# Nanobody mutations against a Sorangium cellulosum PIN domain protein

The target was a PIN domain-containing protein from Sorangium cellulosum.

Target sequence: MPPPLRGAAERQAVSEQQLDTHCWLWLVADPERIRRDVVEMLVAEGTDVYISAATAWEIVIKHALGELSLPIPPAEYIPSRMAALGHLSLPIEQRHSLQVAGLPPHHKDPLDRTLVAQAQGDRSSRCFVRTRTSHHELA

Starting nanobody, numbered sequentially along the chain: EVQLVESGGGLVQTGGSLRLSCTASGSISRFLEMGWYRQVPGTQYELVAGIFLSGILIYEDSVKGRFTISRDNAKNTLYLQMNSLKPEDTGMYYCAGFDSGTFKWSWGQGTQVTVSS

Here is the predicted structure of the unmutated complex.
Amino acid sequence: MPPPLRGAAERQAVSEQQLDTHCWLWLVADPERIRRDVVEMLVAEGTDVYISAATAWEIVIKHALGELSLPIPPAEYIPSRMAALGHLSLPIEQRHSLQVAGLPPHHKDPLDRTLVAQAQGDRSSRCFVRTRTSHHELA
Amino acid sequence: EVQLVESGGGLVQTGGSLRLSCTASGSISRFLEMGWYRQVPGTQYELVAGIFLSGILIYEDSVKGRFTISRDNAKNTLYLQMNSLKPEDTGMYYCAGFDSGTFKWSWGQGTQVTVSS
Repeated sequence: MPPPLRGAAERQAVSEQQLDTHCWLWLVADPERIRRDVVEMLVAEGTDVYISAATAWEIVIKHALGELSLPIPPAEYIPSRMAALGHLSLPIEQRHSLQVAGLPPHHKDPLDRTLVAQAQGDRSSRCFVRTRTSHHELA
Repeated sequence: EVQLVESGGGLVQTGGSLRLSCTASGSISRFLEMGWYRQVPGTQYELVAGIFLSGILIYEDSVKGRFTISRDNAKNTLYLQMNSLKPEDTGMYYCAGFDSGTFKWSWGQGTQVTVSS
């Protein structure tokens, strides 16, 4: 029997595509559903966790399309859970948008391309851009 | 699918107390997040209090210090202790949880809380 928390649909939800949609929701509650390399980045106690503005934007879009349910509007849900979990926002800077030009053309979704550009150099797929242990880390 | 049933609502005077209960038909340890949400007619739902599986708590600013969320895993029950109630706390109170097995939010039917002046 498969474990109650690890059905085939849940394993597919941890795929790179599904991580962008639900990665943050799983981060705190059940890290086993998140890719192992992402979880390893989160294990360090001194690590600051950043959530990209592009991730928040994707959540808003999916919620509006009926593809993601939330108990309250995303504009209330996202900030309240970030505050409770000590997660920080990571803005999209112009340099991130310009870096999209270097990505392969088969990545057509602008939000997806922005997340990839921000995530280059990190172990995170698309829900984290950066971990750091001090204010000397790169943004 | 785990069902949630609220109880404990009622009519109470300003300054009074109520304890809401939310009993689950199965183990509440499968919920990654649980909470109490309220709706005043003509408004959207708002979070009142939440609890993550990790034990981290969230409270709406207007209830902080007056309300206490807790859970009892052995009884599969989520509680909301409401003290120093005010008329603005009047509304329908819902228990809700994010079910890790279905990847969806489950909602109870609600229990009415009315605070009279």

All structures and changes in binding described here were computed, and none was confirmed by experiment.

## Arginine at 100, threonine at 103 and valine at 105

The first design changed the nanobody's CDR3 loop, with arginine in place of Ser100, threonine in place of Phe103 and valine in place of Trp105. It ranked worse than the starting sequence, which remained the current lead.

Ser100 had rested against target Trp26, Phe103 against target His22 and Trp26, and Trp105 against target Leu70, Pro71 and Tyr77. The mutant could not be placed reliably. Losing two aromatic side chains may have removed too much packing surface, though no single mutation could be blamed.

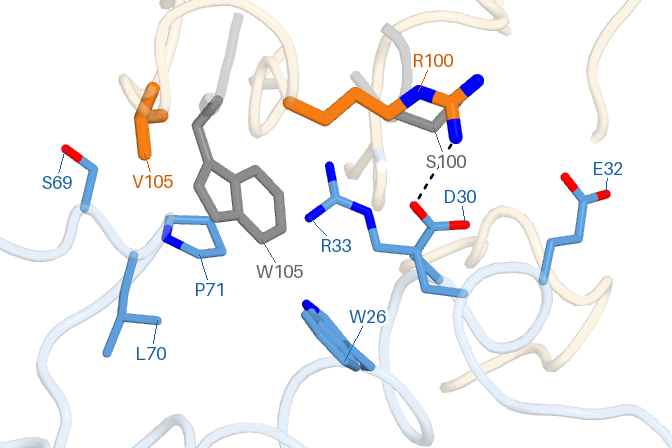
Valine in place of Trp105 and arginine in place of Ser100 near target Trp26, Arg33, Leu70 and Pro71, with old side chains gray, new ones orange and target residues blue. Dashes in these pictures mark polar contacts in a single prediction; the description keeps to bonds found in a majority of the models.

## Valine at 53

With valine in place of Leu53 in CDR2, predicted affinity decreased, and the mutation was dropped. Leucine had only grazed target Ala29, and the valine design had no dependable bound structure. So faint a contact did not explain the loss.

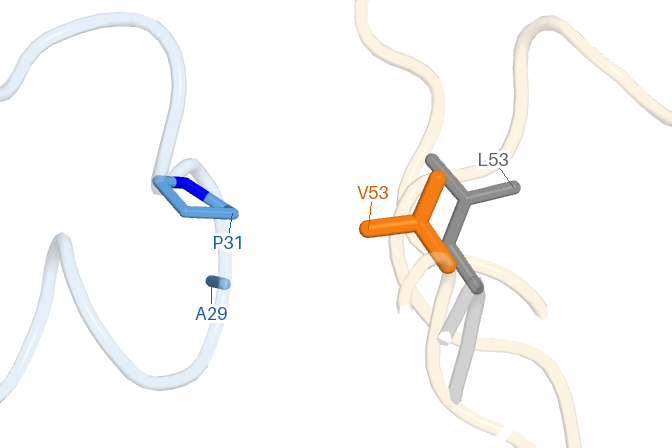
Valine in place of Leu53, beside target Ala29 and Pro31.

## Proline at 53, arginine at 54 and leucine at 98

This design had proline in place of Leu53 and arginine in place of Ser54 in CDR2, plus leucine in place of Phe98 in CDR3. The modelled interaction got stronger, and it became the current lead.

Pro53 packed against target Ala29 and Pro31, where leucine had only brushed Ala29. Arg54 reached target Val43, whereas serine had just skimmed Val28. Leu98 lightly touched target Ala29, while phenylalanine had made no consistent contact. Elsewhere, binder Phe52 lost target Leu85 and binder Ile58 lost target Arg81. A closer fit of CDR2 to this nonpolar surface plausibly outweighed those losses, but the credit belonged to the three mutations together.

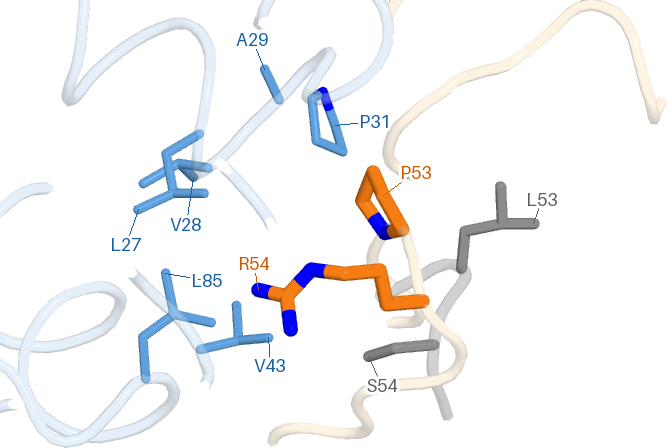
Proline in place of Leu53 and arginine in place of Ser54, near target Val28, Ala29, Pro31 and Val43.

## Leucine at 53 and tyrosine at 58

Leucine in place of Pro53 and tyrosine in place of Ile58, both in CDR2, ranked far worse than the current lead and were discarded. Pro53 had lain against target Ala29 and Pro31, and Ile58 against target Ala84. No trustworthy complex emerged for the mutant. Either the loss of proline's rigid ring or the bulk of tyrosine could have disturbed the fit.

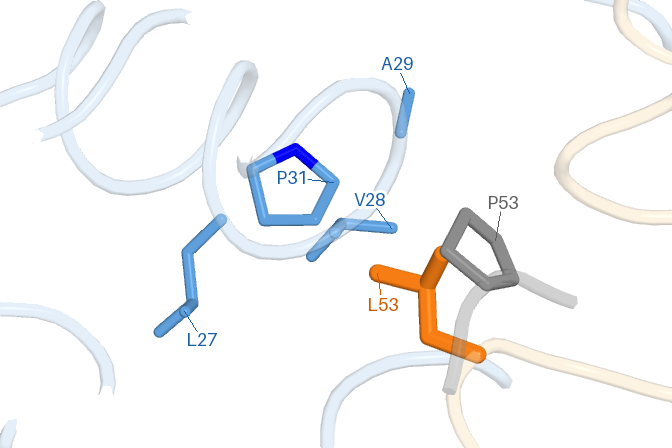
Leucine in place of Pro53, near target Val28, Ala29 and Pro31.

## Tryptophan at 32, threonine at 33 and phenylalanine at 105

Next came tryptophan in place of Leu32 and threonine in place of Glu33 in CDR1, with phenylalanine in place of Trp105. Predicted affinity decreased sharply, so the current lead stood.

In that lead, Leu32 touched target Asp30, and Glu33 formed a salt bridge with target Arg81. Trp105 covered target Ser69, Leu70 and Pro71 and hydrogen-bonded to the Ser69 backbone. The mutant's placement was uncertain, but threonine cannot form a salt bridge and phenylalanine lacks tryptophan's ring NH, so two polar links were probably lost.

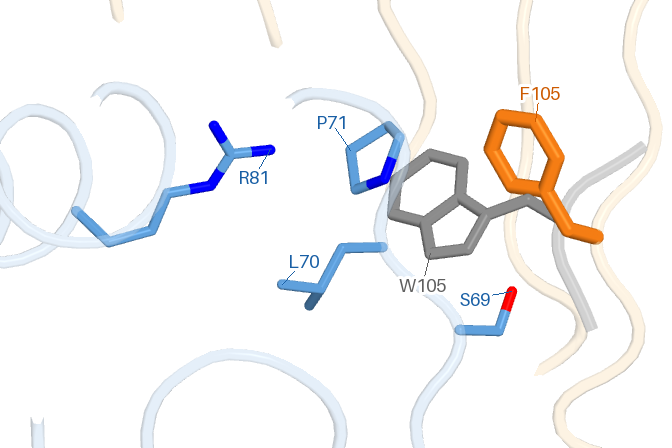
Phenylalanine in place of Trp105, laid onto the earlier design's pose near target Ser69, Leu70, Pro71 and Arg81.

## Glutamine at 33, lysine at 103 and methionine at 105

Glutamine in place of Glu33, lysine in place of Phe103 and methionine in place of Trp105 were predicted to diminish binding greatly. None was kept.

The design had no credible bound arrangement. Glutamine removed the charge that paired with target Arg81, and methionine offered no flat ring for the target's Ser69 to Pro71 loop. Phe103 had packed against target Asp30 and Arg33, where lysine might have met repulsion from the arginine. These effects could not be separated.

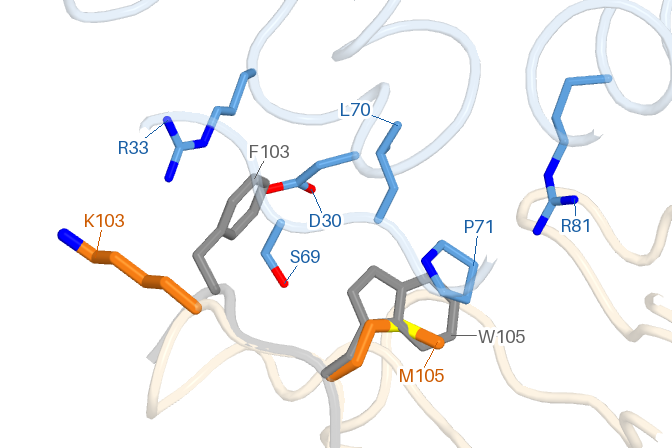
Methionine in place of Trp105 and lysine in place of Phe103, laid onto the earlier design's pose near target Asp30, Arg33, Ser69 and Pro71.

## Threonine at 105

With only threonine in place of Trp105, the modelled interaction got much weaker, and tryptophan stayed. The mutant could not be positioned with confidence. Threonine is probably too short to span target Ser69, Leu70 and Pro71 while also bonding to the Ser69 backbone. Losing this tryptophan was costly by itself, which may partly explain the earlier designs that replaced it.

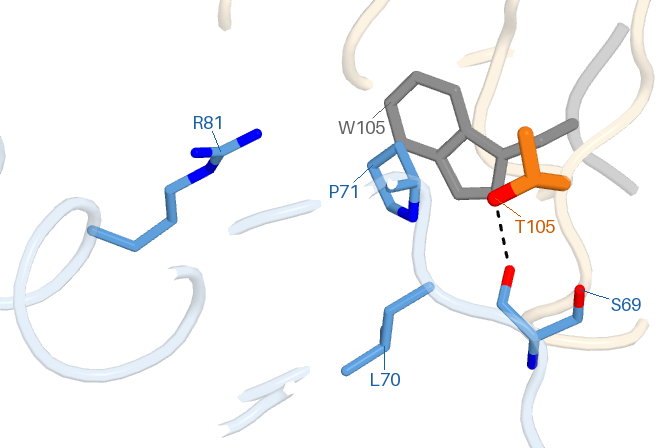
Threonine in place of Trp105, near target Ser69, Leu70 and Pro71.

## Alanine at 56 and serine at 103

Alanine in place of Ile56 in CDR2 and serine in place of Phe103 in CDR3 were predicted to boost binding. Both were carried forward in the current lead.

Each smaller side chain made less contact. Ala56 only grazed target Leu85, which isoleucine had packed against. Ser103 brushed target Arg33 and Ser69, giving up phenylalanine's packing on Asp30 and Arg33. However, binder Phe52 gained contact with target Ala84 and Leu85, and binder Arg54 with target Pro31. Trimming bulk may have let these residues settle closer, though neither mutation was tested alone.

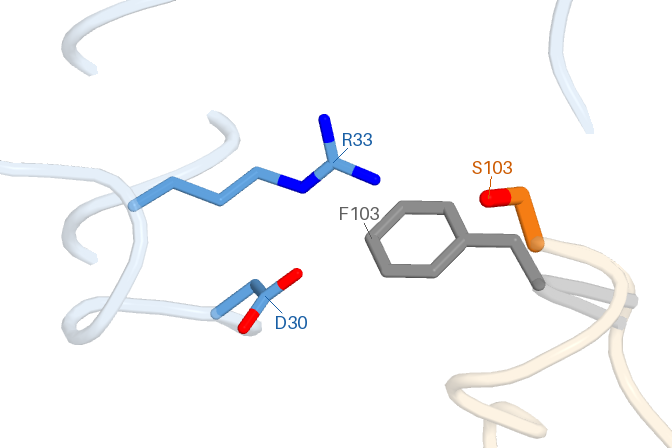
Serine in place of Phe103, near target Asp30 and Arg33.

## Leucine at 53

Leucine in place of Pro53, now as the sole mutation, ranked far worse and was set aside. Proline had fitted against target Ala29 and Pro31, while the leucine design gave no reliable complex. The starting nanobody had accommodated leucine, so the benefit of proline may have depended on the other mutations acquired since. Its ring plausibly held the remodelled CDR2 in a shape suited to this surface.

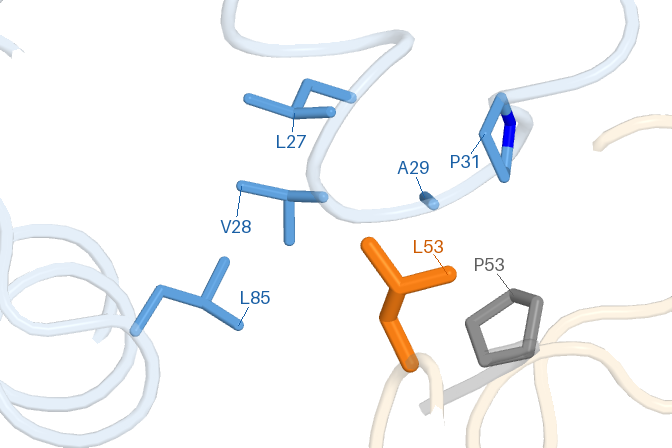
Leucine in place of Pro53, near target Val28, Ala29, Pro31 and Leu85.

## Glutamate at 103

Glutamate in place of Ser103 left predicted affinity essentially unchanged, and serine was retained. Serine had made only glancing contact with target Arg33 and Ser69, whereas glutamate formed a salt bridge with Arg33. The new pair may have merely repaid the cost of shedding water and immobilising two flexible side chains.

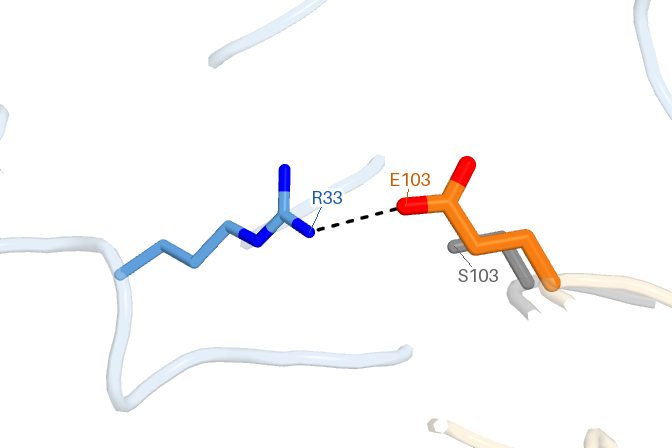
Glutamate in place of Ser103, beside target Arg33.

## Tryptophan at 33 and 98

This design carried tryptophan in place of both Glu33 and Leu98. The modelled interaction got far weaker, leaving the current lead as it was.

Glu33 had hydrogen-bonded to target Tyr77 as well as pairing with target Arg81, and Leu98 had lightly touched target Ala29. The mutant's position on the target was unresolved. Loss of the acidic group, crowding by two large rings, or both could have been responsible.

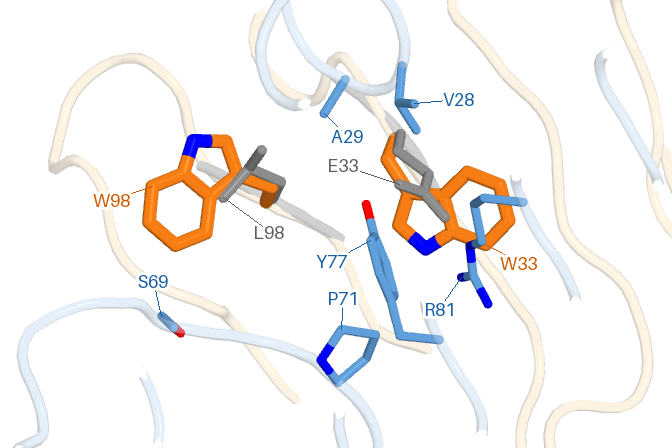
Tryptophan in place of Leu98 and Glu33, laid onto the earlier design's pose near target Ala29, Tyr77 and Arg81.

## Valine at 54 and histidine at 58

A design with valine in place of Arg54 and histidine in place of Ile58 ranked about level with the current lead and was not adopted.

Arg54 had packed against target Pro31 and Val39 and formed a salt bridge with target Glu40. Valine gave up the bridge and packed against target Pro31, Val43 and Leu85. His58 touched target Ser80 and Ala84, just as isoleucine had. Elsewhere, binder Phe52 lost target Leu85, while binder Lys104 and the Trp105 backbone lost contacts with target Ser69. The new nonpolar packing may have offset these losses.

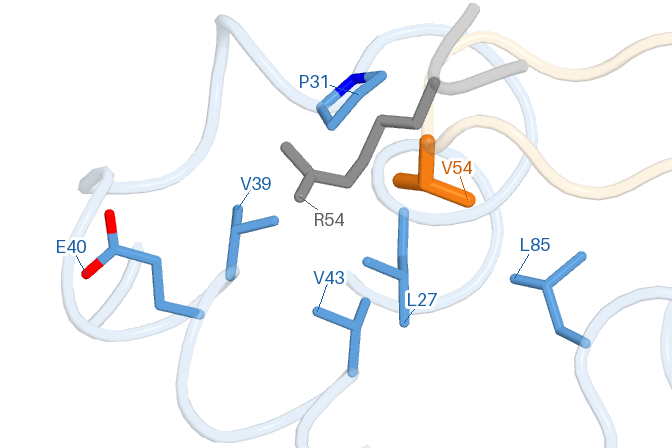
Valine in place of Arg54, near target Pro31, Val39, Glu40, Val43 and Leu85.

## Leucine at 52

Predicted affinity increased with leucine in place of Phe52 in CDR2, and this design became the current lead.

Phenylalanine had touched target Val28, Arg81, Ala84 and Leu85. Leucine kept only Val28 and Leu85, while binder Ile58 traded target Ser80 for Arg81 and stayed on Ala84. The smaller side chain may have fitted better against the two aliphatic residues and left room for Ile58 along the target helix.

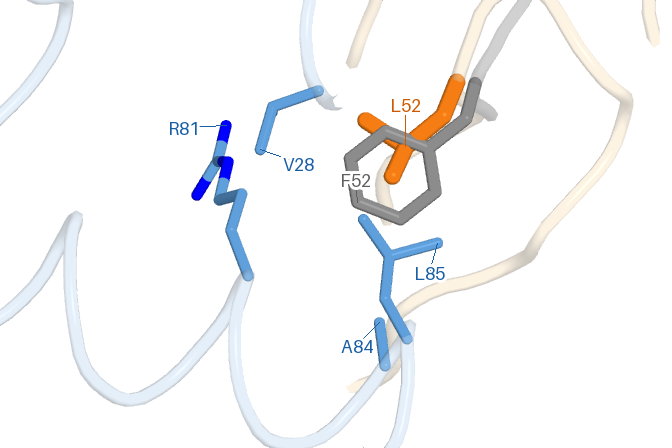
Leucine in place of Phe52, near target Val28, Arg81, Ala84 and Leu85.

## Serine at 54 and phenylalanine at 103

Serine in place of Arg54 and phenylalanine in place of Ser103 restored two starting residues. The modelled interaction held roughly steady, so the current lead was kept.

Arginine's packing against target Pro31 and Val39 gave way to a faint serine contact with target Leu85. Phe103 regained target Asp30 and Arg33, where serine had only skimmed Ser69, and binder Glu33 picked up target Ala29. Either the gains and losses cancelled, or neither position mattered much.

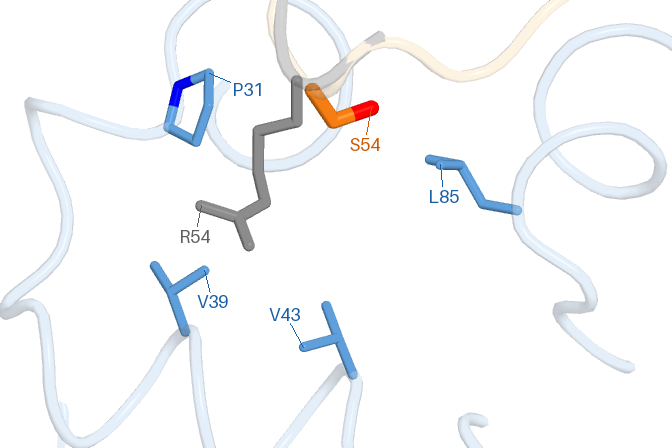
Serine in place of Arg54, near target Pro31, Val39, Val43 and Leu85.

## Glutamine at 33 and valine at 52

Glutamine in place of Glu33 and valine in place of Leu52 were predicted to diminish binding severely, and neither was retained.

Glu33 had packed against and hydrogen-bonded to target Tyr77 while pairing with target Arg81, and Leu52 had rested on target Val28 and Leu85. The mutant could not be modelled convincingly on the target. Glutamine keeps glutamate's shape without its charge, and valine has less reach than leucine, so either could have contributed.

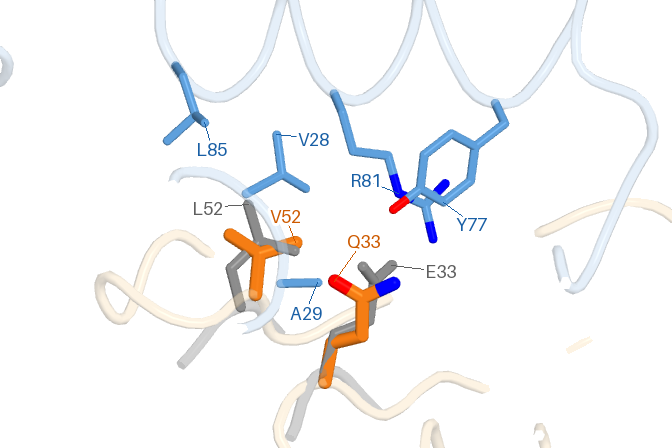
Glutamine in place of Glu33 and valine in place of Leu52, laid onto the earlier design's pose near target Val28, Tyr77, Arg81 and Leu85.

## Glutamine at 32 and aspartate at 53

With glutamine in place of Leu32 and aspartate in place of Pro53, predicted affinity decreased steeply, and the pair was rejected. Leu32 had packed against target Ala29 and Asp30, and Pro53 against target Ala29 and Pro31. No dependable complex was obtained. Polar groups probably suited this largely nonpolar patch poorly, and aspartate may also have been repelled by target Asp30.

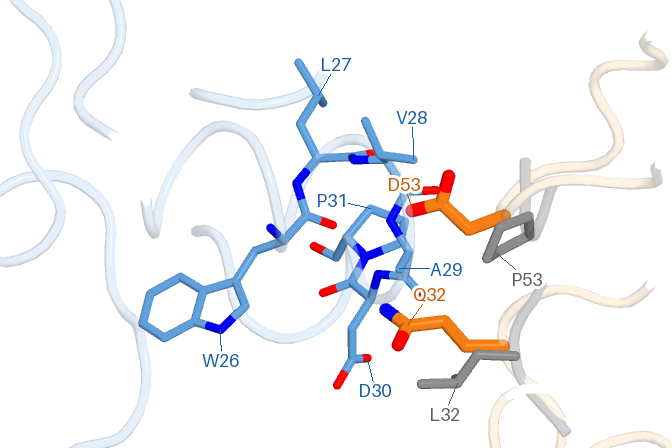
Aspartate in place of Pro53 and glutamine in place of Leu32, near target Val28, Ala29, Asp30 and Pro31.

## The best design

The design that introduced Leu52 was the best overall. It ranked far better than the starting nanobody, and its interface was predicted with confidence. It carried leucine in place of Phe52, proline in place of Leu53, arginine in place of Ser54, alanine in place of Ile56, leucine in place of Phe98 and serine in place of Phe103.

Final sequence: EVQLVESGGGLVQTGGSLRLSCTASGSISRFLEMGWYRQVPGTQYELVAGILPRGALIYEDSVKGRFTISRDNAKNTLYLQMNSLKPEDTGMYYCAGLDSGTSKWSWGQGTQVTVSS

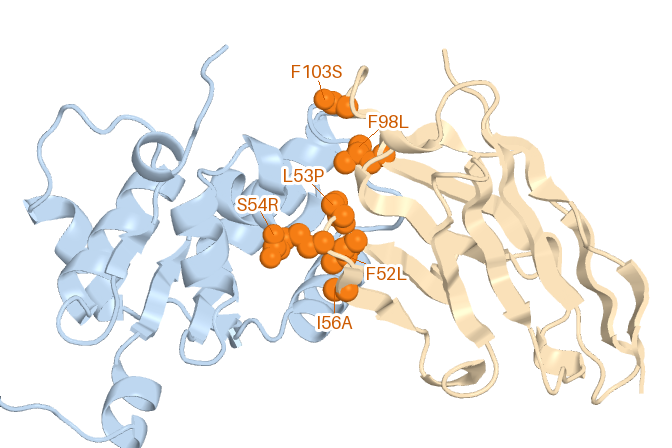
The whole final complex, with the target pale blue, the binder pale orange and side chains that differ from the start as orange spheres.

## What the predictions favored for this target

On the target's Ser69 to Pro73 loop, the predictions favored a broad aromatic side chain able to donate a hydrogen bond, supplied by binder Trp105. The binder's framework supported it, with Tyr37 on target Pro71 and Ile72, Trp107 on Pro71 and Gln44 on Pro73.

Facing target Tyr77 and Arg81, they favored the acidic Glu33, with binder Tyr37 also hydrogen-bonding to Arg81. Every design that replaced Glu33 ranked far worse, although each carried other mutations too.

The surface around target Val28, Ala29, Pro31, Ala84 and Leu85 suited nonpolar side chains of modest size. Single mutations supported leucine at binder position 52 and proline at 53, while binder Leu32 and Ile58 completed the packing. Binder positions 54 and 103 appeared more tolerant, and salt bridges from them to target Glu40 or Arg33 brought no clear predicted advantage.

The predictions argued against shrinking Trp105 or giving up Pro53 and, less directly, against removing the charge of Glu33 or placing polar groups against target Ala29. They favored a well-fitted side chain over one that simply touched more of the target.